Designing a minibinder against a deazaflavin-dependent oxidoreductase

The target was a nitroreductase family deazaflavin-dependent oxidoreductase from Actinomycetes.

Target sequence: MTSEADWREMAARAIEDIRAAPVQPYREGVPARRVVRVDGRRTGRPRPFGINVTRVGGRLYLCSSIRRRDWVRNLLAAGRCTIERDGPDGTDTDYSAVLVEGTEAAEVLATYLPQAGFEDPELPFAVDASIAEIAPHTTTTAVFRLAPR

Starting minibinder sequence: MMILKFPSDAGPSEGYSGEAIITTKKGTEKTYKIEVLDSIELPHNKYLLQIRIENKSFFVLAEANPIEETEKEIVYKAKILNPTEDFEKFLED

Predicted structure:
């Protein structure tokens, strides 16, 4: 049963738990939990959300098993995001975000999905699928390559 | 449990007004205009939403999965998780 007070506590904890935890350093192939902010595509308001950031081949990526999620659609429109406490001394870092497809996206998804900790019924391949099996389906998922701005 | 329809560039946590098609406990379908007053997107297609329907405000935890998109509209199949008593009573109509 969700009261207004419970709702507001859940909303606060969805972000504040990540903000309160020690910043996990990036390690190749190991997702790191972050708060990311992206401007809303209709409202222009900053939208914080918690997400795993994945390092592959020395680069940072944001991944979704579903392209049509709101944060994905916001990031497609904005082309940029901020990751909280991602810089030196715990500063926030601004990134450009570019949607990638094909083999690069498939390699990142093959690393990300087994560690995501859940199955998505809309995923058109197994979470442990090969890169070759993933590559034809990168238009229904989303992988963004991040670069510091 | 219910269908949410928004303009094609909107969604449960990014937009403003849309429609909800709700199957009441009696099995009838009713269509409502809705406004999303506040929202937080959560993992696993869940959303914390404050919605307004017929001048009543509800705080809901919803799982919403997209099922159809056209040039004009995006449609979600939604399930309200742990509904409040006020929302349960609203559904009894």
């Amino acid at each position: 049963m969700t009261s207004e007070a419970d709702w507001r506590e859940m909303a606060a904890r969805a972000i504040e738990d990540i903000r309160a935890a020690p910043v996990q350093p990036y390690r190749e192939g190991v997702p790191a939990r972050r708060v990311v902010r992206v401007d809303g595509r209709r409202t222009g308001r900053p939208r914080p959300f918690g997400i795993n950031v994945t390092r592959v081949g020395g680069r940072l990526y944001l991944c979704s098993s579903i392209r049509r999620r709101d944060w994905v659609r916001n990031l497609l429109a904005a082309g940029r995001c901020t990751i909280e406490r991602d810089g030196p001394d715990g500063t926030d870092t601004d990134y450009s975000a570019v949607l990638v497809e094909g083999t690069e996206a498939a390699e990142v998804l093959a690393t990300y999905l087994p560690q995501a900790g859940f199955e998505d019924p809309e995923l058109p391949f197994a979470v442990d699928a090969s890169i070759a099996e993933i590559a034809p389906h990168t238009t229904t998922t989303a992988v963004f390559r991040l670069a510091p701005r | 449990m219910m269908i949410l329809k928004f303009p094609s560039d909107a969604g449960p946590s990014e937009g403003y007004s849309g429609e909800a098609i709700i199957t009441t406990k009696k099995g009838t379908e009713k269509t409502y205009k809705i406004e999303v007053l506040d929202s937080i997107e959560l993992p696993h297609n869940k959303y914390l939403l404050q919605i307004r329907i017929e001048n009543k405000s509800f705080f809901v935890l919803a799982e919403a999965n997209p099922i159809e998109e056209t040039e004009k509209e995006i449609v979600y199949k939604a399930k309200i998780l742990n509904p409040t008593e006020d929302f349960e009573k609203f559904l009894e109509d």

All structures and all changes in binding described here came from computation, not from measurement.

The first variant carried Leu61→Phe in the binder's fifth strand, and its predicted affinity decreased. Leucine had only grazed target Thr2, whereas phenylalanine lay against target Met10. However, binder Asp38 lost contact with target Trp7, and binder His44 with target Phe118. The ring may have gained its contact at the expense of the surrounding fit, and the starting sequence remained the working design.

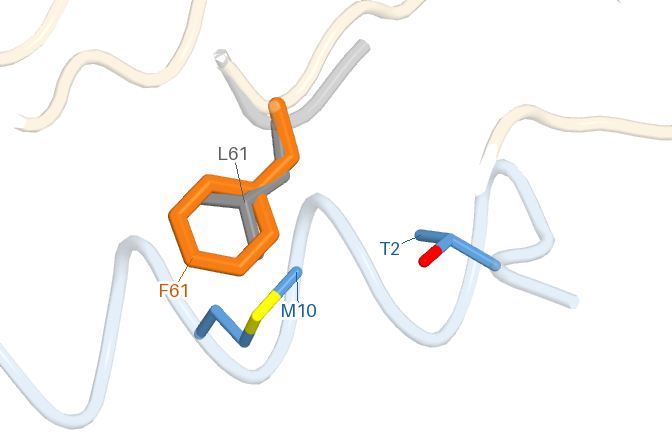
Leu61→Phe near target Thr2 and Met10, with the old side chain in gray, the new one in orange and target residues in blue. Each close-up shows one of several predicted models, with close polar atoms joined by dashes; the text goes by what most predictions agree on, which may be fewer bonds.

Phe59→His, in the same strand, was predicted to impair binding. Phenylalanine had rested against Glu4 and Trp7 in the target's N-terminal helix, but histidine touched only Trp7. The backbones of binder Leu49 and Val60 also lost their hydrogen bonds to that tryptophan. A smaller, more polar ring probably supported it less well, so phenylalanine stayed.

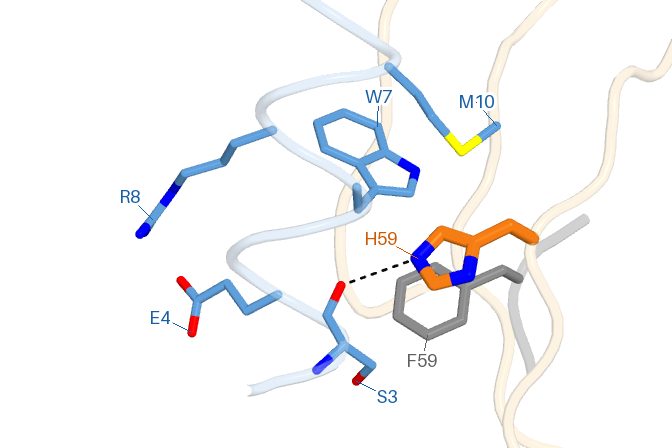
Phe59→His with target Glu4, Trp7 and Met10.

For Thr84→His, in a loop near the binder's C-terminus, the predicted effect was positive. Threonine had contacted target Thr2. Histidine instead met Ser3 and Asp6 in the target helix and formed a hydrogen bond to Asp6. Its longer reach and ability to donate a hydrogen bond to a carboxylate plausibly explained the gain. This variant became the working design.

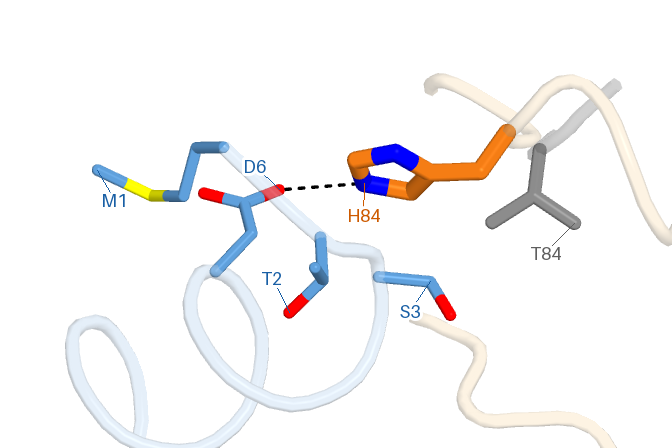
Thr84→His beside target Thr2, Ser3 and Asp6.

Predicted affinity decreased with Leu48→Tyr in the binder's fourth strand. Both side chains lay against target Trp7, Met10 and Ala11, so the larger ring found no new partner, while binder Glu14 lost its packing against target Arg42. This nonpolar patch appeared better suited to leucine, which was retained.

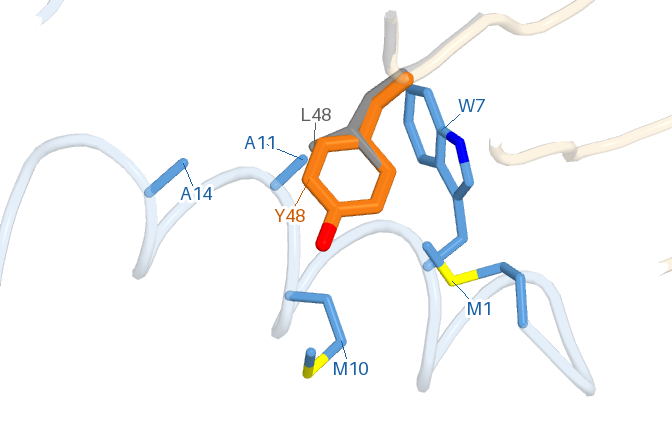
Leu48→Tyr with target Trp7, Met10 and Ala11.

Glu41→Ser, in the binder's third strand, had a strongly negative predicted effect and was discarded. Glutamate had nestled against target Asp70 and Trp71 and hydrogen-bonded to their backbones. Serine lost these interactions and merely brushed target Phe49. Although the edit removed a negative charge close to Asp70, the bonds and packing of the longer side chain apparently outweighed that repulsion.

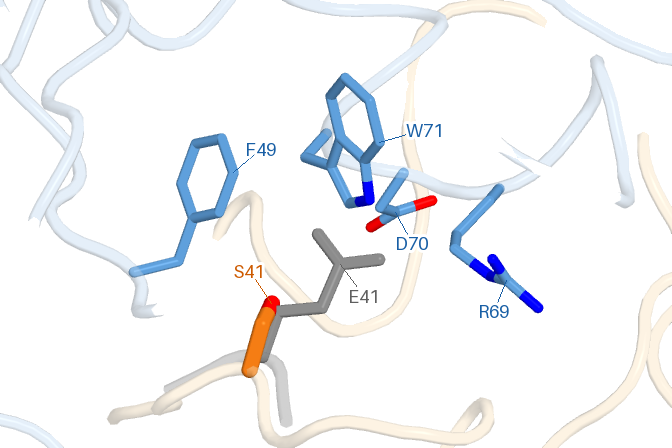
Glu41→Ser near target Phe49, Asp70 and Trp71.

Ala10→Asp, in the binder's N-terminal loop, was predicted to impair binding severely. Alanine had sat against target Arg42, with its backbone hydrogen-bonded to target Arg41 and Arg73. Aspartate gave up these contacts for a salt bridge to Arg42, while neighboring binder Asp9 lost its own bridge to that arginine. The new charge seemed to disrupt an existing network, and alanine was kept.

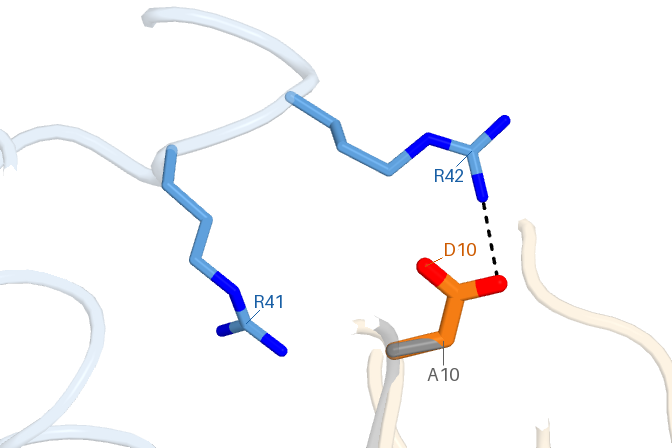
Ala10→Asp beside target Arg41 and Arg42.

Ile40→Val, in the binder's third strand, left predicted affinity essentially unchanged. Isoleucine had made only marginal contact with target Trp7 and Ala11, and valine settled against Ala11. Either branched, nonpolar side chain seemed adequate here, and the working design kept isoleucine.

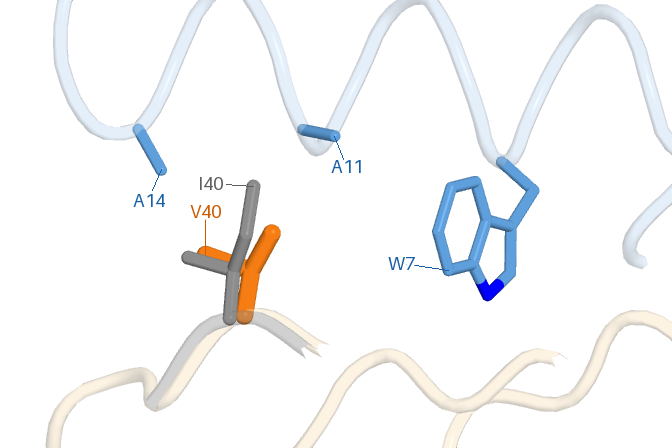
Ile40→Val with target Trp7, Ala11 and Ala14.

With Ile67→Glu in the binder's fifth strand, predicted affinity fell sharply, although the variant could not be placed reliably on the target. Isoleucine had made no consistent target contact, so no lost interaction accounted for the result. The added charge may have been unfavorable, but the uncertain structure left this speculative. The edit was dropped.

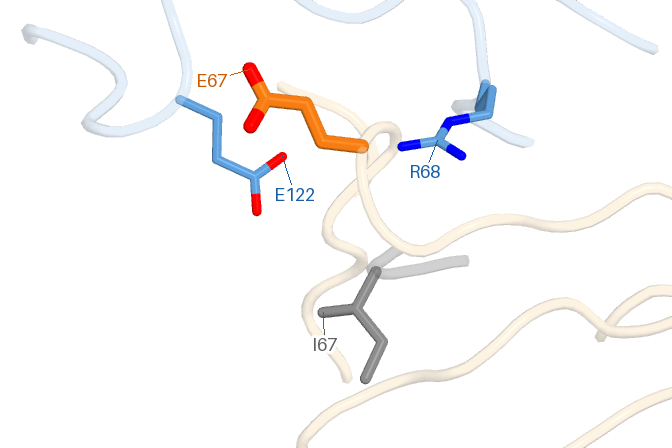
Ile67→Glu near target Arg68 and Glu122, with the variant superimposed on the earlier design's pose.

The predicted effect of Pro66→Asn, one position earlier in that strand, was negative. Proline had leaned against target Arg68, and asparagine preserved that contact while adding a hydrogen bond. The contacts therefore did not explain the decline. Proline, which was retained, may have helped by restricting the backbone.

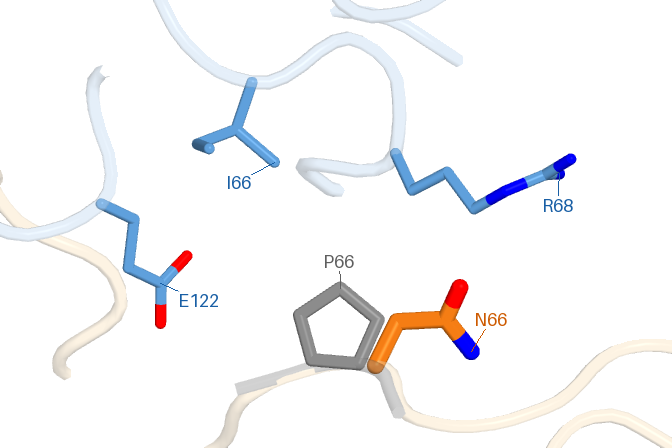
Pro66→Asn with target Ile66, Arg68 and Glu122.

Leu42→Asp, in the binder's third strand, was predicted to weaken binding and was set aside. Leucine had lightly touched target Ala14, whereas aspartate had no stable partner. Binder Pro43 gained contacts with target Phe49, Gly50 and Ile51, but binder Glu14 lost its packing against target Arg42. An unpaired charge may have been a poor substitute for leucine beside a nonpolar residue.

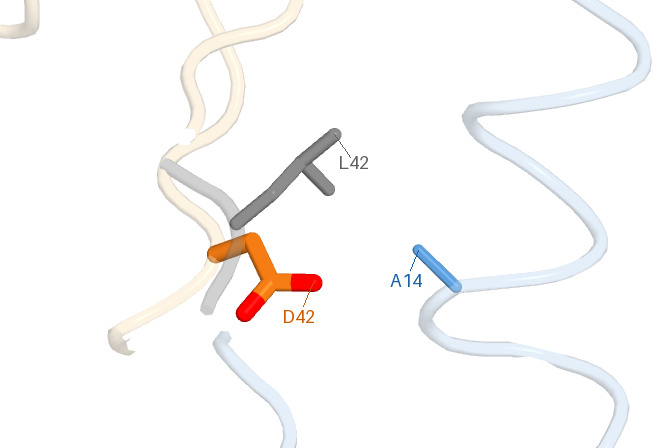
Leu42→Asp near target Ala14.

Ile67→Gln had a neutral predicted effect and was not adopted. Where isoleucine had lacked a regular partner, glutamine just reached target Arg68 from the binder's fifth strand. Because glutamine resembles glutamate in size but is uncharged, the comparison suggested that charge, more than the loss of isoleucine, lay behind the earlier result at this position.

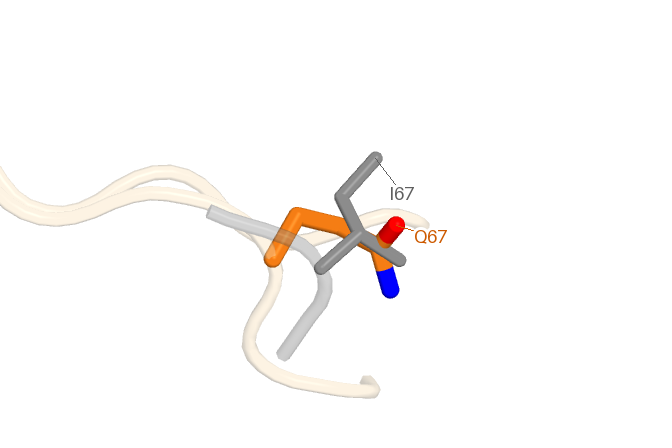
Ile67→Gln, with no target residue close enough to be drawn.

Predicted affinity increased with Asn45→Leu, in the loop between the binder's third and fourth strands. Asparagine had hydrogen-bonded to target Arg69, whereas leucine lay against both Arg69 and target Ile66. Arginine has a nonpolar stem beneath its charged tip, and covering this together with an isoleucine was probably worth more than the hydrogen bond. The edit joined His84 in the working design.

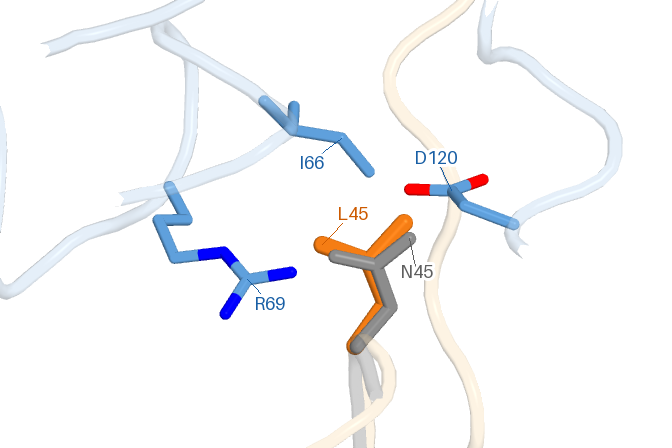
Asn45→Leu with target Ile66, Arg69 and Asp120.

Leu49→Val, in the binder's fourth strand, was predicted to impair binding. Both residues hydrogen-bonded to target Trp7 through their backbone, so the direct contact offered no explanation. Elsewhere, binder Tyr16 replaced Glu14 against target Arg42, and binder His44 moved from target Phe118 to Glu119. The shorter side chain may have altered the binder's own packing, and leucine stayed.

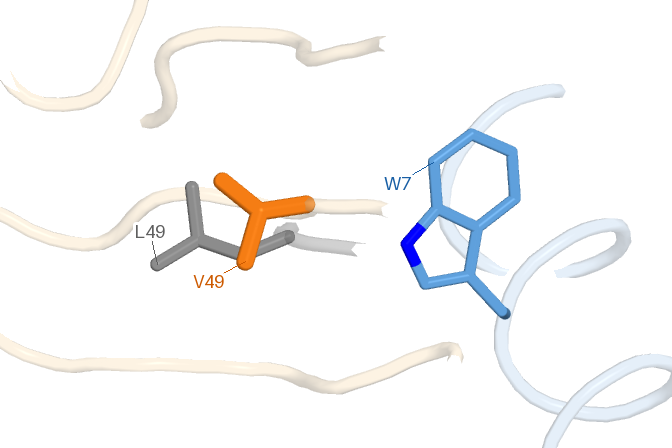
Leu49→Val beside target Trp7.

Ser13→Asp, in the binder's N-terminal loop, also had a negative predicted effect. Serine had hydrogen-bonded to target Asp70 through both side chain and backbone. Aspartate kept a backbone bond to target Arg47 and gained a salt bridge to target Arg41 and a hydrogen bond to target Asn74. However, it replaced the bonds to Asp70 with a close approach of like charges, which probably outweighed those gains. Serine was retained.

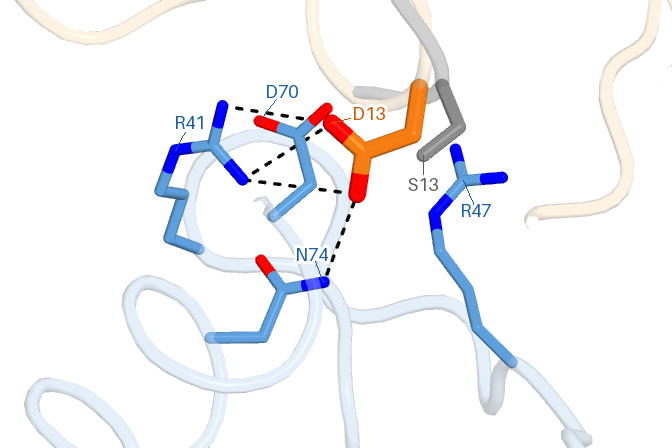
Ser13→Asp among target Arg41, Arg47, Asp70 and Asn74.

Tyr76→Arg, in the binder's sixth strand, greatly decreased predicted affinity and was not kept. Tyrosine had skimmed target Arg68, Asp70 and Arg73, while arginine made only faint contact with Arg68. The binder shifted on the target, its Asp9 and Ala10 lost their packing against target Arg42, and its Glu14 lost a salt bridge to target Arg47. Repulsion from this arginine-rich surface was a plausible cause.

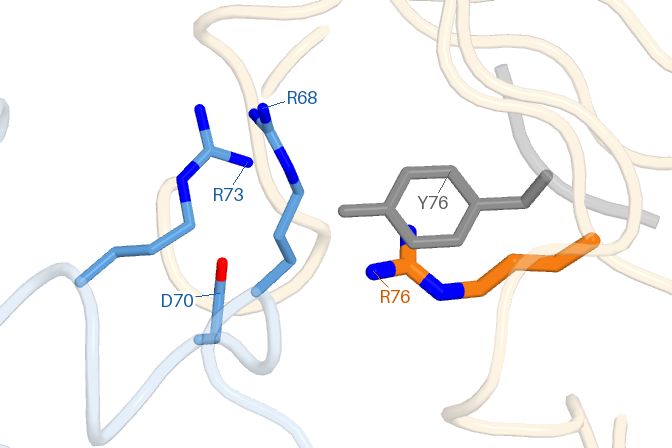
Tyr76→Arg near target Arg68, Asp70 and Arg73.

For Ala10→Trp in the binder's N-terminal loop, the predicted effect was strongly negative. Tryptophan preserved alanine's backbone bonds to target Arg41 and Arg73 and its contact with target Arg42. Nearby, however, binder Glu14 lost its packing against target Thr43 and its salt bridge to target Arg47. The bulky ring may have distorted the loop, so alanine remained.

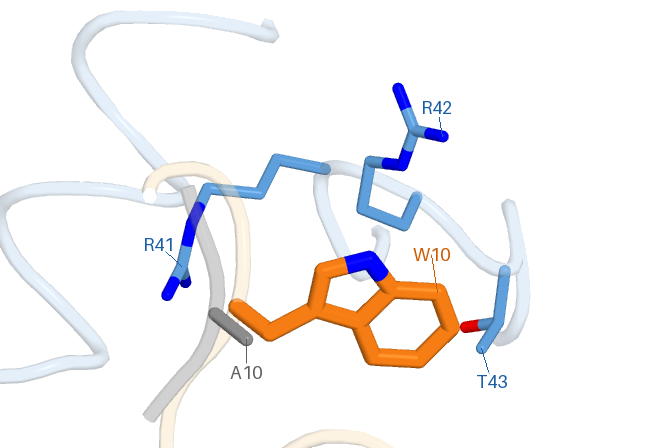
Ala10→Trp with target Arg41, Arg42 and Thr43.

Ala10→Gln was likewise predicted to impair binding greatly and was discarded. Of alanine's contacts, only the backbone bond to target Arg73 survived. Binder Ser13 also lost its backbone bond to target Asp70, and binder Glu14 its packing against target Gly40 and Arg41. Since acidic, aromatic and neutral polar replacements all disturbed this loop, alanine's small size was probably what mattered.

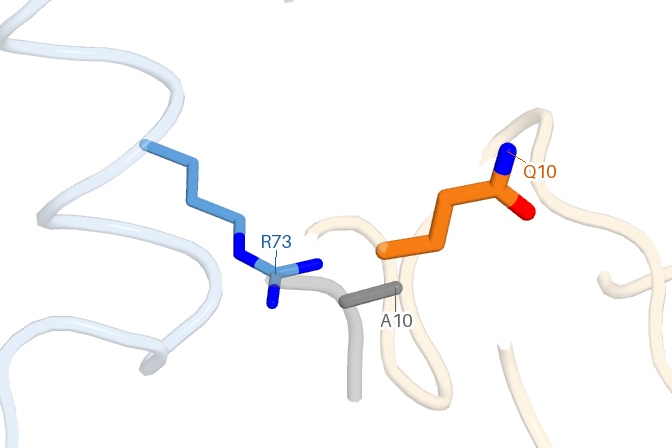
Ala10→Gln near target Arg73, with the old binder superimposed on the new pose.

The best design overall carried Asn45→Leu/Thr84→His. Its predicted binding was far better than that of the starting design, and its interface was modelled with confidence.

Final minibinder sequence: MMILKFPSDAGPSEGYSGEAIITTKKGTEKTYKIEVLDSIELPHLKYLLQIRIENKSFFVLAEANPIEETEKEIVYKAKILNPHEDFEKFLED

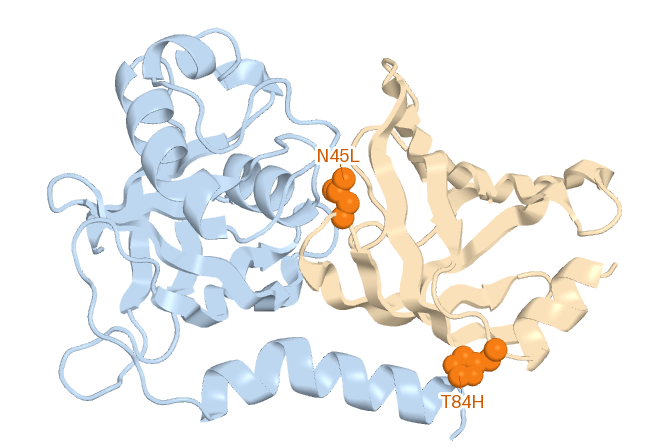
The final complex, with the target in pale blue, the binder in pale orange and the side chains that differ from the start as orange spheres.

The predictions favored a binder whose N-terminal loop fitted closely against the target's arginines. Binder Asp9 and Glu14 supplied negative charges for target Arg42 and Arg47, the small Ala10 lay between them, and uncharged Ser13 bonded to target Asp70. Binder Glu41 offered the length and hydrogen-bonding ability to reach the backbone of target Asp70 and Trp71. At the target's N-terminal helix, the preferred arrangement placed binder Leu48 and Phe59 around Trp7, with His84 as a hydrogen-bond partner for Asp6. Beside target Ile66 and Arg69, nonpolar leucine was favored over asparagine at binder position 45, and proline over asparagine at position 66 next to target Arg68.

Within the binder, the predictions argued against larger residues at position 10, aromatic replacements for Leu48 or Leu61, shorter side chains at 41 or 49, negative charges at 13, 42 or, less certainly, 67, and a positive charge at 76. A new hydrogen bond or salt bridge was not enough by itself, and the favored edits were those that extended contact while preserving the network around the target's arginines and Trp7.